Mutating a minibinder against an archaeal NifU-like protein

The target is an archaeal NifU-like protein involved in Fe-S cluster formation.

Target sequence: MYGDRLMDHYRKPRNQEDPGEDAVEGENPSCGDHVEMSVETEEGRVAEVRHDEDACAVCTAAASIVSEEAAGMDVEDALDADHNWMEGELGTELSPMRRKCGMLPLKTLQKALDS

Starting binder: PPSYFGFEGVSFDPEEVANDPETVEAAMRVMEIMLREYLRRNGNRELSEEEVEDLFEFMLGDLLDGQAFRFRKENPELFREMKRRFVEIYRRLR

Backbone model:
Amino acid sequence: MYGDRLMDHYRKPRNQEDPGEDAVEGENPSCGDHVEMSVETEEGRVAEVRHDEDACAVCTAAASIVSEEAAGMDVEDALDADHNWMEGELGTELSPMRRKCGMLPLKTLQKALDS
Amino acid sequence: PPSYFGFEGVSFDPEEVANDPETVEAAMRVMEIMLREYLRRNGNRELSEEEVEDLFEFMLGDLLDGQAFRFRKENPELFREMKRRFVEIYRRLR
Repeated sequence: MYGDRLMDHYRKPRNQEDPGEDAVEGENPSCGDHVEMSVETEEGRVAEVRHDEDACAVCTAAASIVSEEAAGMDVEDALDADHNWMEGELGTELSPMRRKCGMLPLKTLQKALDS
Repeated sequence: PPSYFGFEGVSFDPEEVANDPETVEAAMRVMEIMLREYLRRNGNRELSEEEVEDLFEFMLGDLLDGQAFRFRKENPELFREMKRRFVEIYRRLR
């Protein structure tokens, strides 16, 4: 359930740094999670994702995973990613309630891509 | 298989955990079972205290159905006690 990859991303988050003044915010009132993300794109692809968050373990690990896995994706593919994609990357299925926490970083990235 | 070590659908109400010592004890028993299964699946690899503390945060998140972060903010002393007890459980199982 909690595979080495998920734990590693929680312990050693990738791209967790000040996302800058162009950061987009995501919040989940149900669990109190808050995420900030910024994205740079090049030629229709995601180039770099930065994030900072005040959130639960799943959300924190998810932000790290999203930042790493989204790099190199076509923007359209990143926008089309859904909970199946996220659960696949997390290595676990999410209950409807836990889905809000686990999906927050992906939704925040998508908000940034649309802005 | 489901995302919870065979405990799919098992969760605790954060308010009951916060206000009922028997519910804390039940939650800690389930967390010990989850920890034993985690260790078994990972070849009984020795974990650092920091790794055990991180694991507590993931497992509590599962047990409180995504509400562990709010629980921590509202019940910081109980959260710290439960984490300390979880580390002690690991030491006993090691």

All structures and outcomes here are computed rather than measured, and real binding may differ.

What does D54->N + F69->W do to the starting binder, our template? Binder D54 touches target Y10 and forms a salt bridge with R11, while F69 rests on target G32, D54, A55 and C56.

Prediction: Predicted affinity falls, and the template stays. The candidate cannot be placed reliably, so contacts offer no explanation.

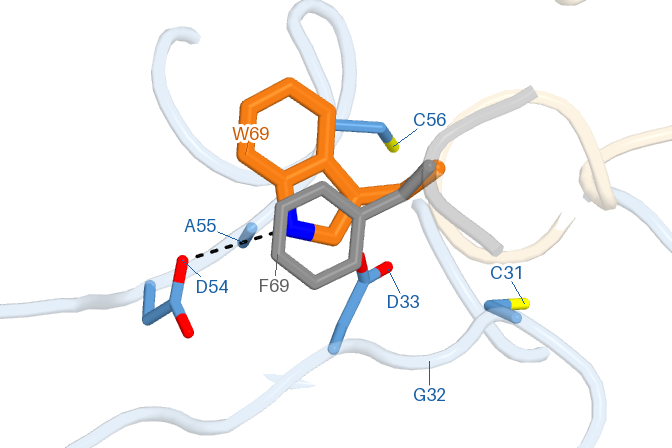
Binder F69->W near target G32, D54, A55 and C56, with the old side chain gray, the new orange and target residues blue. These views use one predicted model apiece and draw its polar contacts as dashes; the description keeps to bonds found in a majority of the models.

What about D65->Y alone? This loop aspartate hydrogen-bonds to target S95 and touches M97.

Prediction: The mutation lowers predicted affinity and is dropped. The pose is uncertain, but a bulky ring may fit poorly where a small polar group sat.

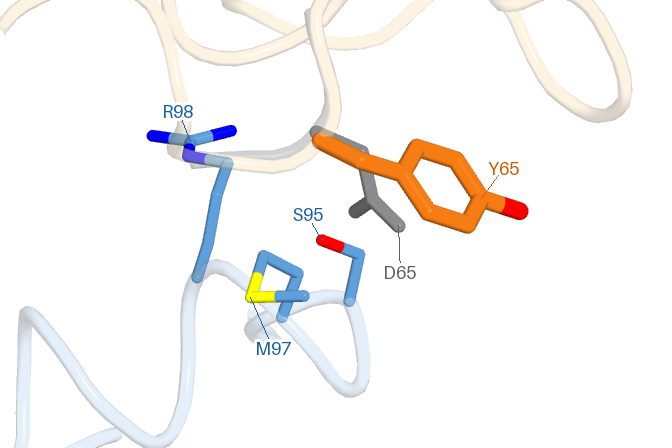
Binder D65->Y beside target S95, M97 and R98.

How does Y38->E + D54->I + D65->Q fare? Binder Y38 leans on target Y2, D54 on target Y10 and R11, and D65 on target S95 and M97.

Prediction: Predicted affinity holds about level, leaving the template unchanged. E38 hydrogen-bonds to the backbone of target Y2, I54 meets target M7 and Y10, and Q65 retains target M97. The gains may offset the lost bonds to R11 and S95.

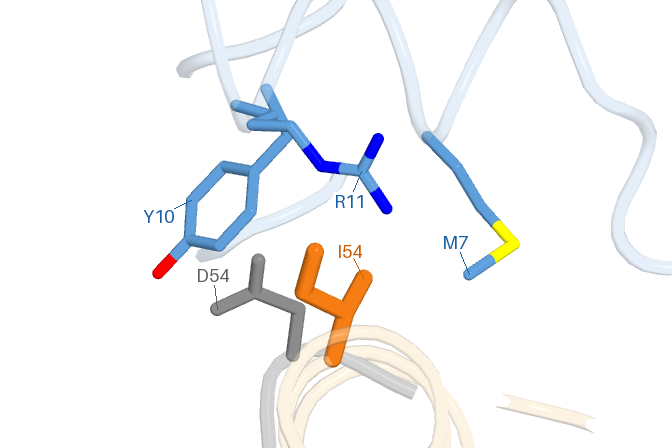
Binder D54->I beside target M7, Y10 and R11.

What follows from D62->Y + D65->I + G66->V? Binder D62 bonds to target Y2 and R98, D65 meets target S95 and M97, and G66 grazes target C31, R98 and C101.

Prediction: Predicted affinity falls sharply, and the candidate, lacking a dependable pose, is discarded. Replacing acids with bulk near the positive R98 may be responsible.

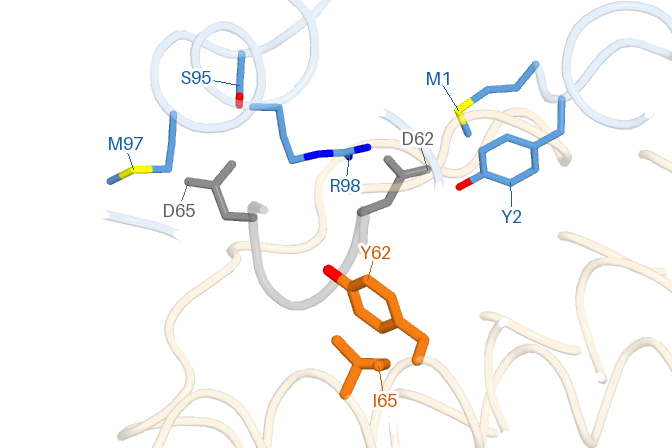
Binder D62->Y + D65->I, laid onto the template's pose, near target Y2, S95, M97 and R98.

What happens with F69->R, replacing the ring that covers target G32, D54, A55 and C56?

Prediction: The template stays, as predicted affinity falls. No clear binding position emerges. Arginine could pair with target D54, but may be too long for this spot.

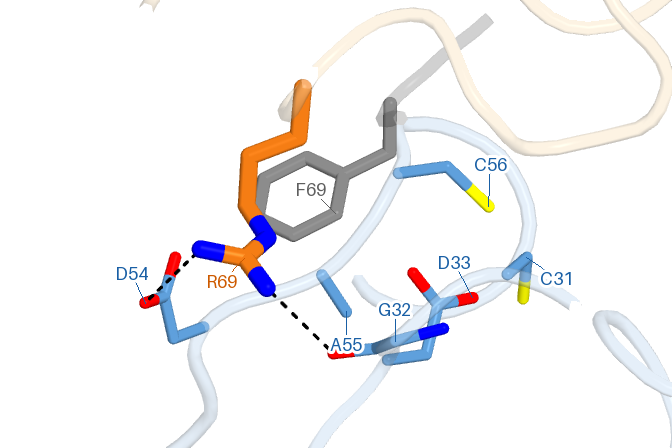
Binder F69->R beside target G32, D54, A55 and C56.

Where does Y4->M + R70->L lead? Binder Y4, in a loop, touches target M1. R70, on helix 4, touches target C31 and hydrogen-bonds to the backbone of P29 and S30.

Prediction: Predicted affinity rises, making this the template. M4 packs against target Y2 and bonds to it through its own backbone, while L70 lies on target C31 and G32. Either nonpolar replacement may fit more snugly.

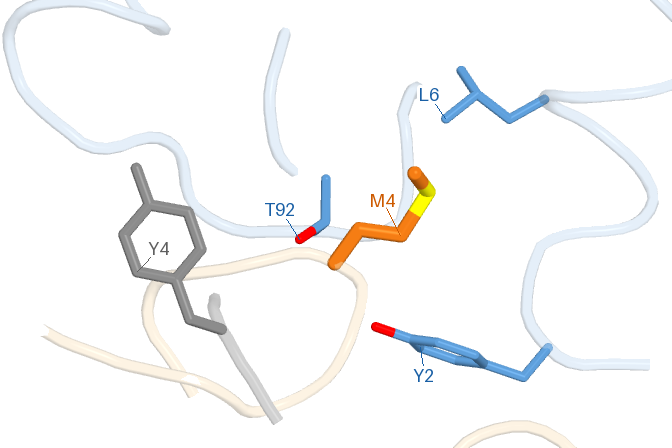
Binder Y4->M, with the old binder laid onto the new pose, near target Y2, L6 and T92.

What would you expect of N42->V + D62->E? Binder N42, on helix 2, touches target M1, and D62 pairs with target R98.

Prediction: A steep fall in predicted affinity rules the pair out, and its pose is unresolved. Glutamate keeps the charge, and valine's branching may suit the helix poorly, but the effects are not separated.

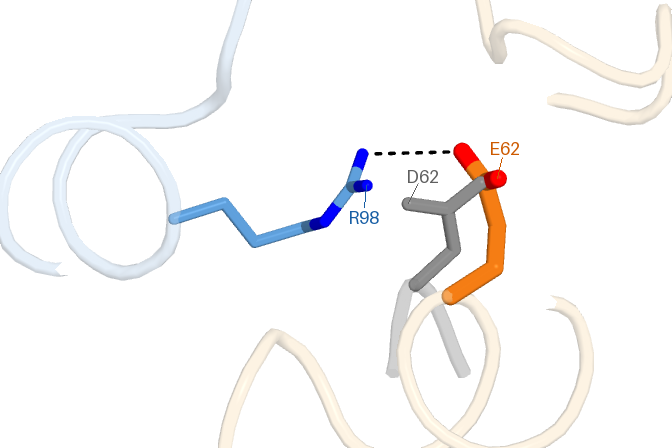
Binder D62->E beside target R98.

And P1->R + P2->D + R41->A? None of these binder residues has a consistent target contact.

Prediction: Predicted affinity falls, so none is kept. A41 brushes target M1, which binder Y38 now also touches, but this does not explain the loss.

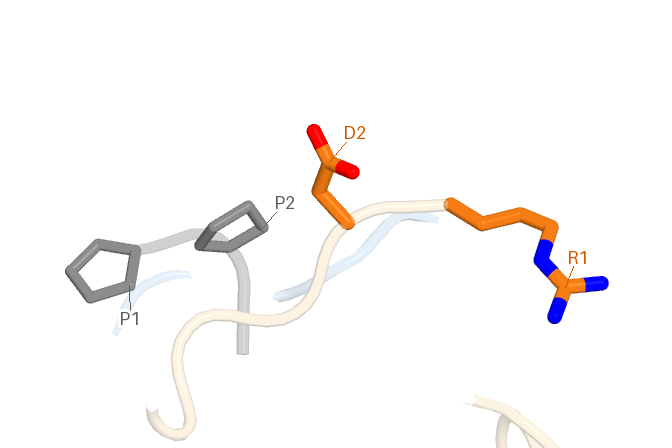
Binder P1->R + P2->D, with the old binder laid onto the new pose and no target residue near enough to draw.

What comes of Y38->K + N42->Y + F58->I? Binder Y38 and N42 touch target Y2 and M1 respectively. F58, on helix 3, sits among target L6, M7, Y10, A57, V58 and A61.

Prediction: Predicted affinity falls a long way, and the template stands. No trustworthy pose results. Isoleucine may underfill that hydrophobic patch, though the other mutations could also contribute.

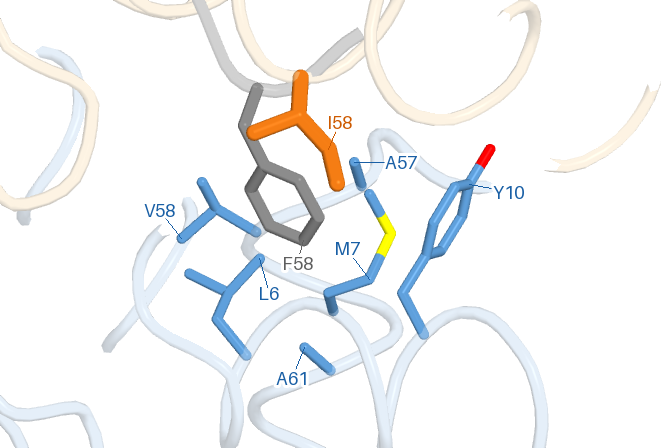
Binder F58->I among target L6, M7, Y10, A57, V58 and A61.

How about D54->A + G61->V, both on helix 3? Binder D54 touches target M7 and Y10 and pairs with R11, while G61 just reaches target R98.

Prediction: Predicted affinity rises, and both mutations enter the template. A54 rests against target Y10 and R11, and V61 against target C56, V58 and R98, plausibly filling a gap. Binder R72 gains a bond to the backbone of target A55, while K73 loses its salt bridge to target D54.

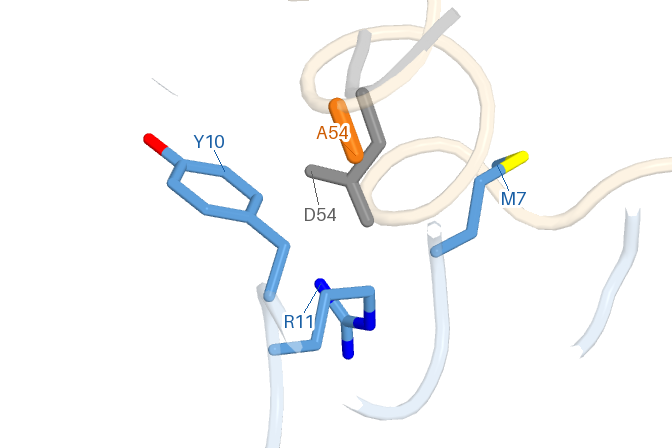
Binder D54->A beside target M7, Y10 and R11.

What does E50->D change? This helix 3 glutamate only skims target R11.

Prediction: This candidate becomes the template, with a rise in predicted affinity. D50 forms a salt bridge with target R11, probably because the shorter side chain positions the same charge better.

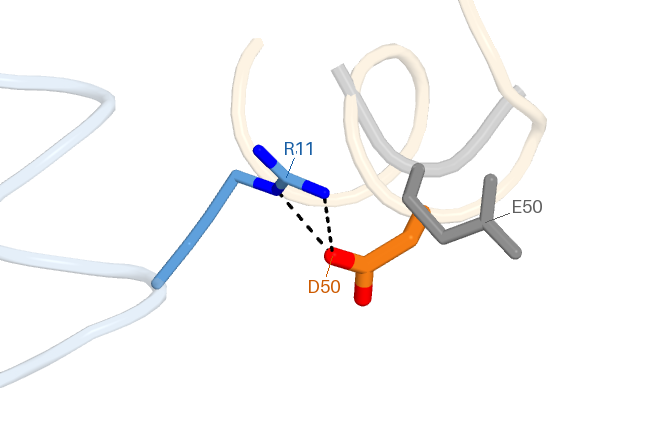
Binder E50->D beside target R11.

Which way does P2->N + D62->E + F69->A go? Binder P2 grazes target T92 and E93, D62 pairs with target R98, and F69 covers target G32, D33, D54, A55 and C56.

Prediction: Predicted affinity rises sharply, and all three are carried forward. The N2 backbone bonds to target R98, which E62 hardly reaches. A69 still touches target G32, A55 and C56. Binder L70 and K73 gain bonds to the target backbone at C31 and G32, and R72 pairs with target D54. Alanine may let helix 4 settle closer, although its contribution is not isolated.

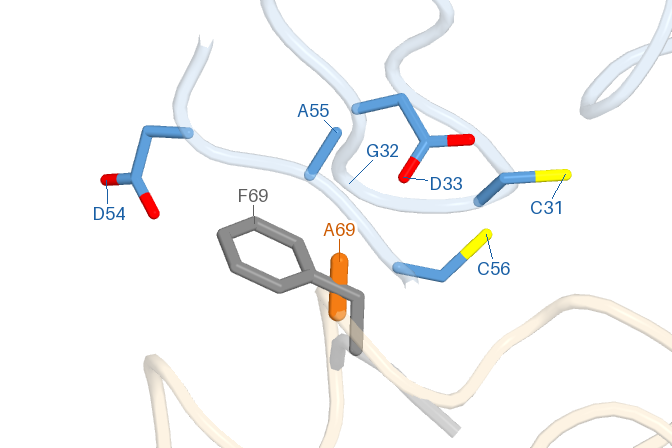
Binder F69->A beside target C31, G32, D54, A55 and C56.

What of D65->P + A69->R? Binder D65 now touches target M97 and pairs with R98, while A69 meets target G32, A55 and C56.

Prediction: Predicted affinity falls heavily, and neither is kept. R69 bonds to target G32 and D54, but binder L70 and R72 lose their bonds to the target backbone, again suggesting crowding. P65 gives up the salt bridge to target R98 and may also strain the loop.

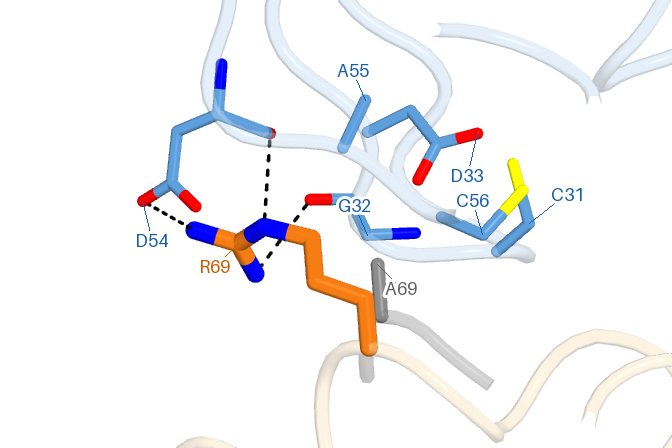
Binder A69->R beside target C31, G32, D54 and A55.

How does A26->R + E57->A compare? Binder A26 has no lasting target contact, and E57 hydrogen-bonds to target Y10.

Prediction: Predicted affinity barely moves, so the template stays. R26 makes no consistent contact either. Binder A57 packs against target Y10, perhaps compensating for the lost bond.

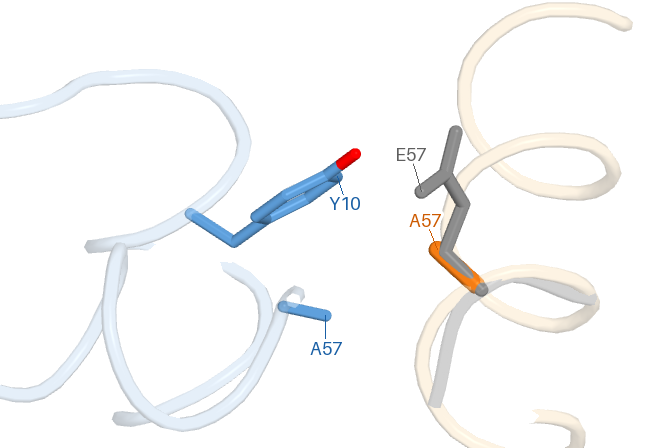
Binder E57->A beside target Y10 and A57.

What results from M4->L + L70->K? Binder M4 now touches target L6, and L70 bonds backbone to backbone with target C31.

Prediction: Predicted affinity is essentially unchanged, and the template is retained. L4 meets target Y2 and T92 instead. K70 keeps the backbone bond, which presumably depends little on the side chain.

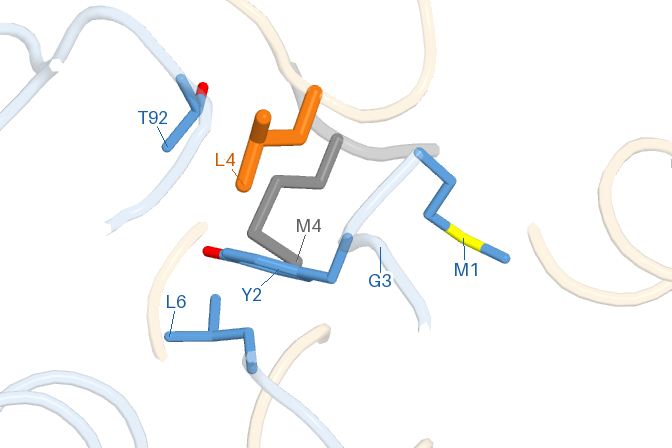
Binder M4->L near target Y2, L6 and T92.

What happens with L55->F + F58->W? Binder L55 touches target M7, and F58 sits among target L6, M7, Y10, A57 and V58.

Prediction: A large fall in predicted affinity leaves the template in place. F55 scarcely reaches target M7, and W58 trades target Y10 for A61. Salt bridges from binder E51 and D65 to target R11 and R98 disappear, suggesting that the added bulk shifts helix 3.

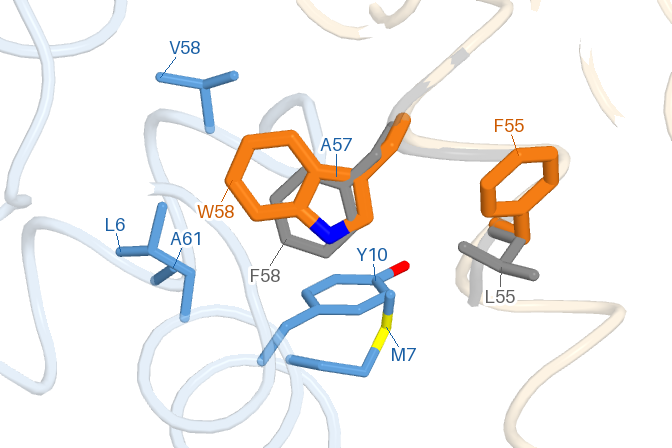
Binder L55->F + F58->W among target L6, M7, Y10, V58 and A61.

The best design is the template produced by P2->N + D62->E + F69->A, with predicted affinity far above the start. It also carries Y4->M + E50->D + D54->A + G61->V + R70->L.

Final binder: PNSMFGFEGVSFDPEEVANDPETVEAAMRVMEIMLREYLRRNGNRELSEDEVEALFEFMLVELLDGQAALFRKENPELFREMKRRFVEIYRRLR

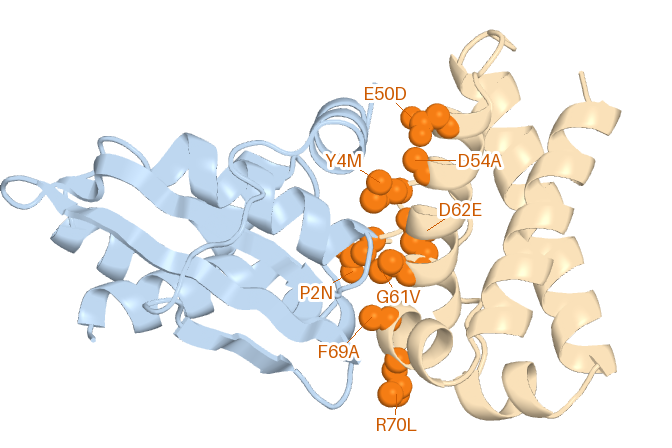
The final complex, with the target pale blue, the binder pale orange and side chains that differ from the start as orange spheres.

The predictions favor a nonpolar center on binder helix 3: F58 against target L6, M7, Y10, A57 and V58, flanked by A54, L55 and V61. Around it they favor complementary charges, with binder D50 and E51 facing target R11, D65 facing target R98, and R72 and K73 facing target D54. Small A69 accompanies hydrogen bonds from helix 4 to the target backbone, and the binder's N2 backbone reaches target R98.

They disfavor arginine at binder position 69 and tyrosine at 65. Judging only from combined mutations, they also discourage tryptophan at 69, proline or isoleucine at 65 and resizing F58, while positions 4, 57 and 70 appear more tolerant.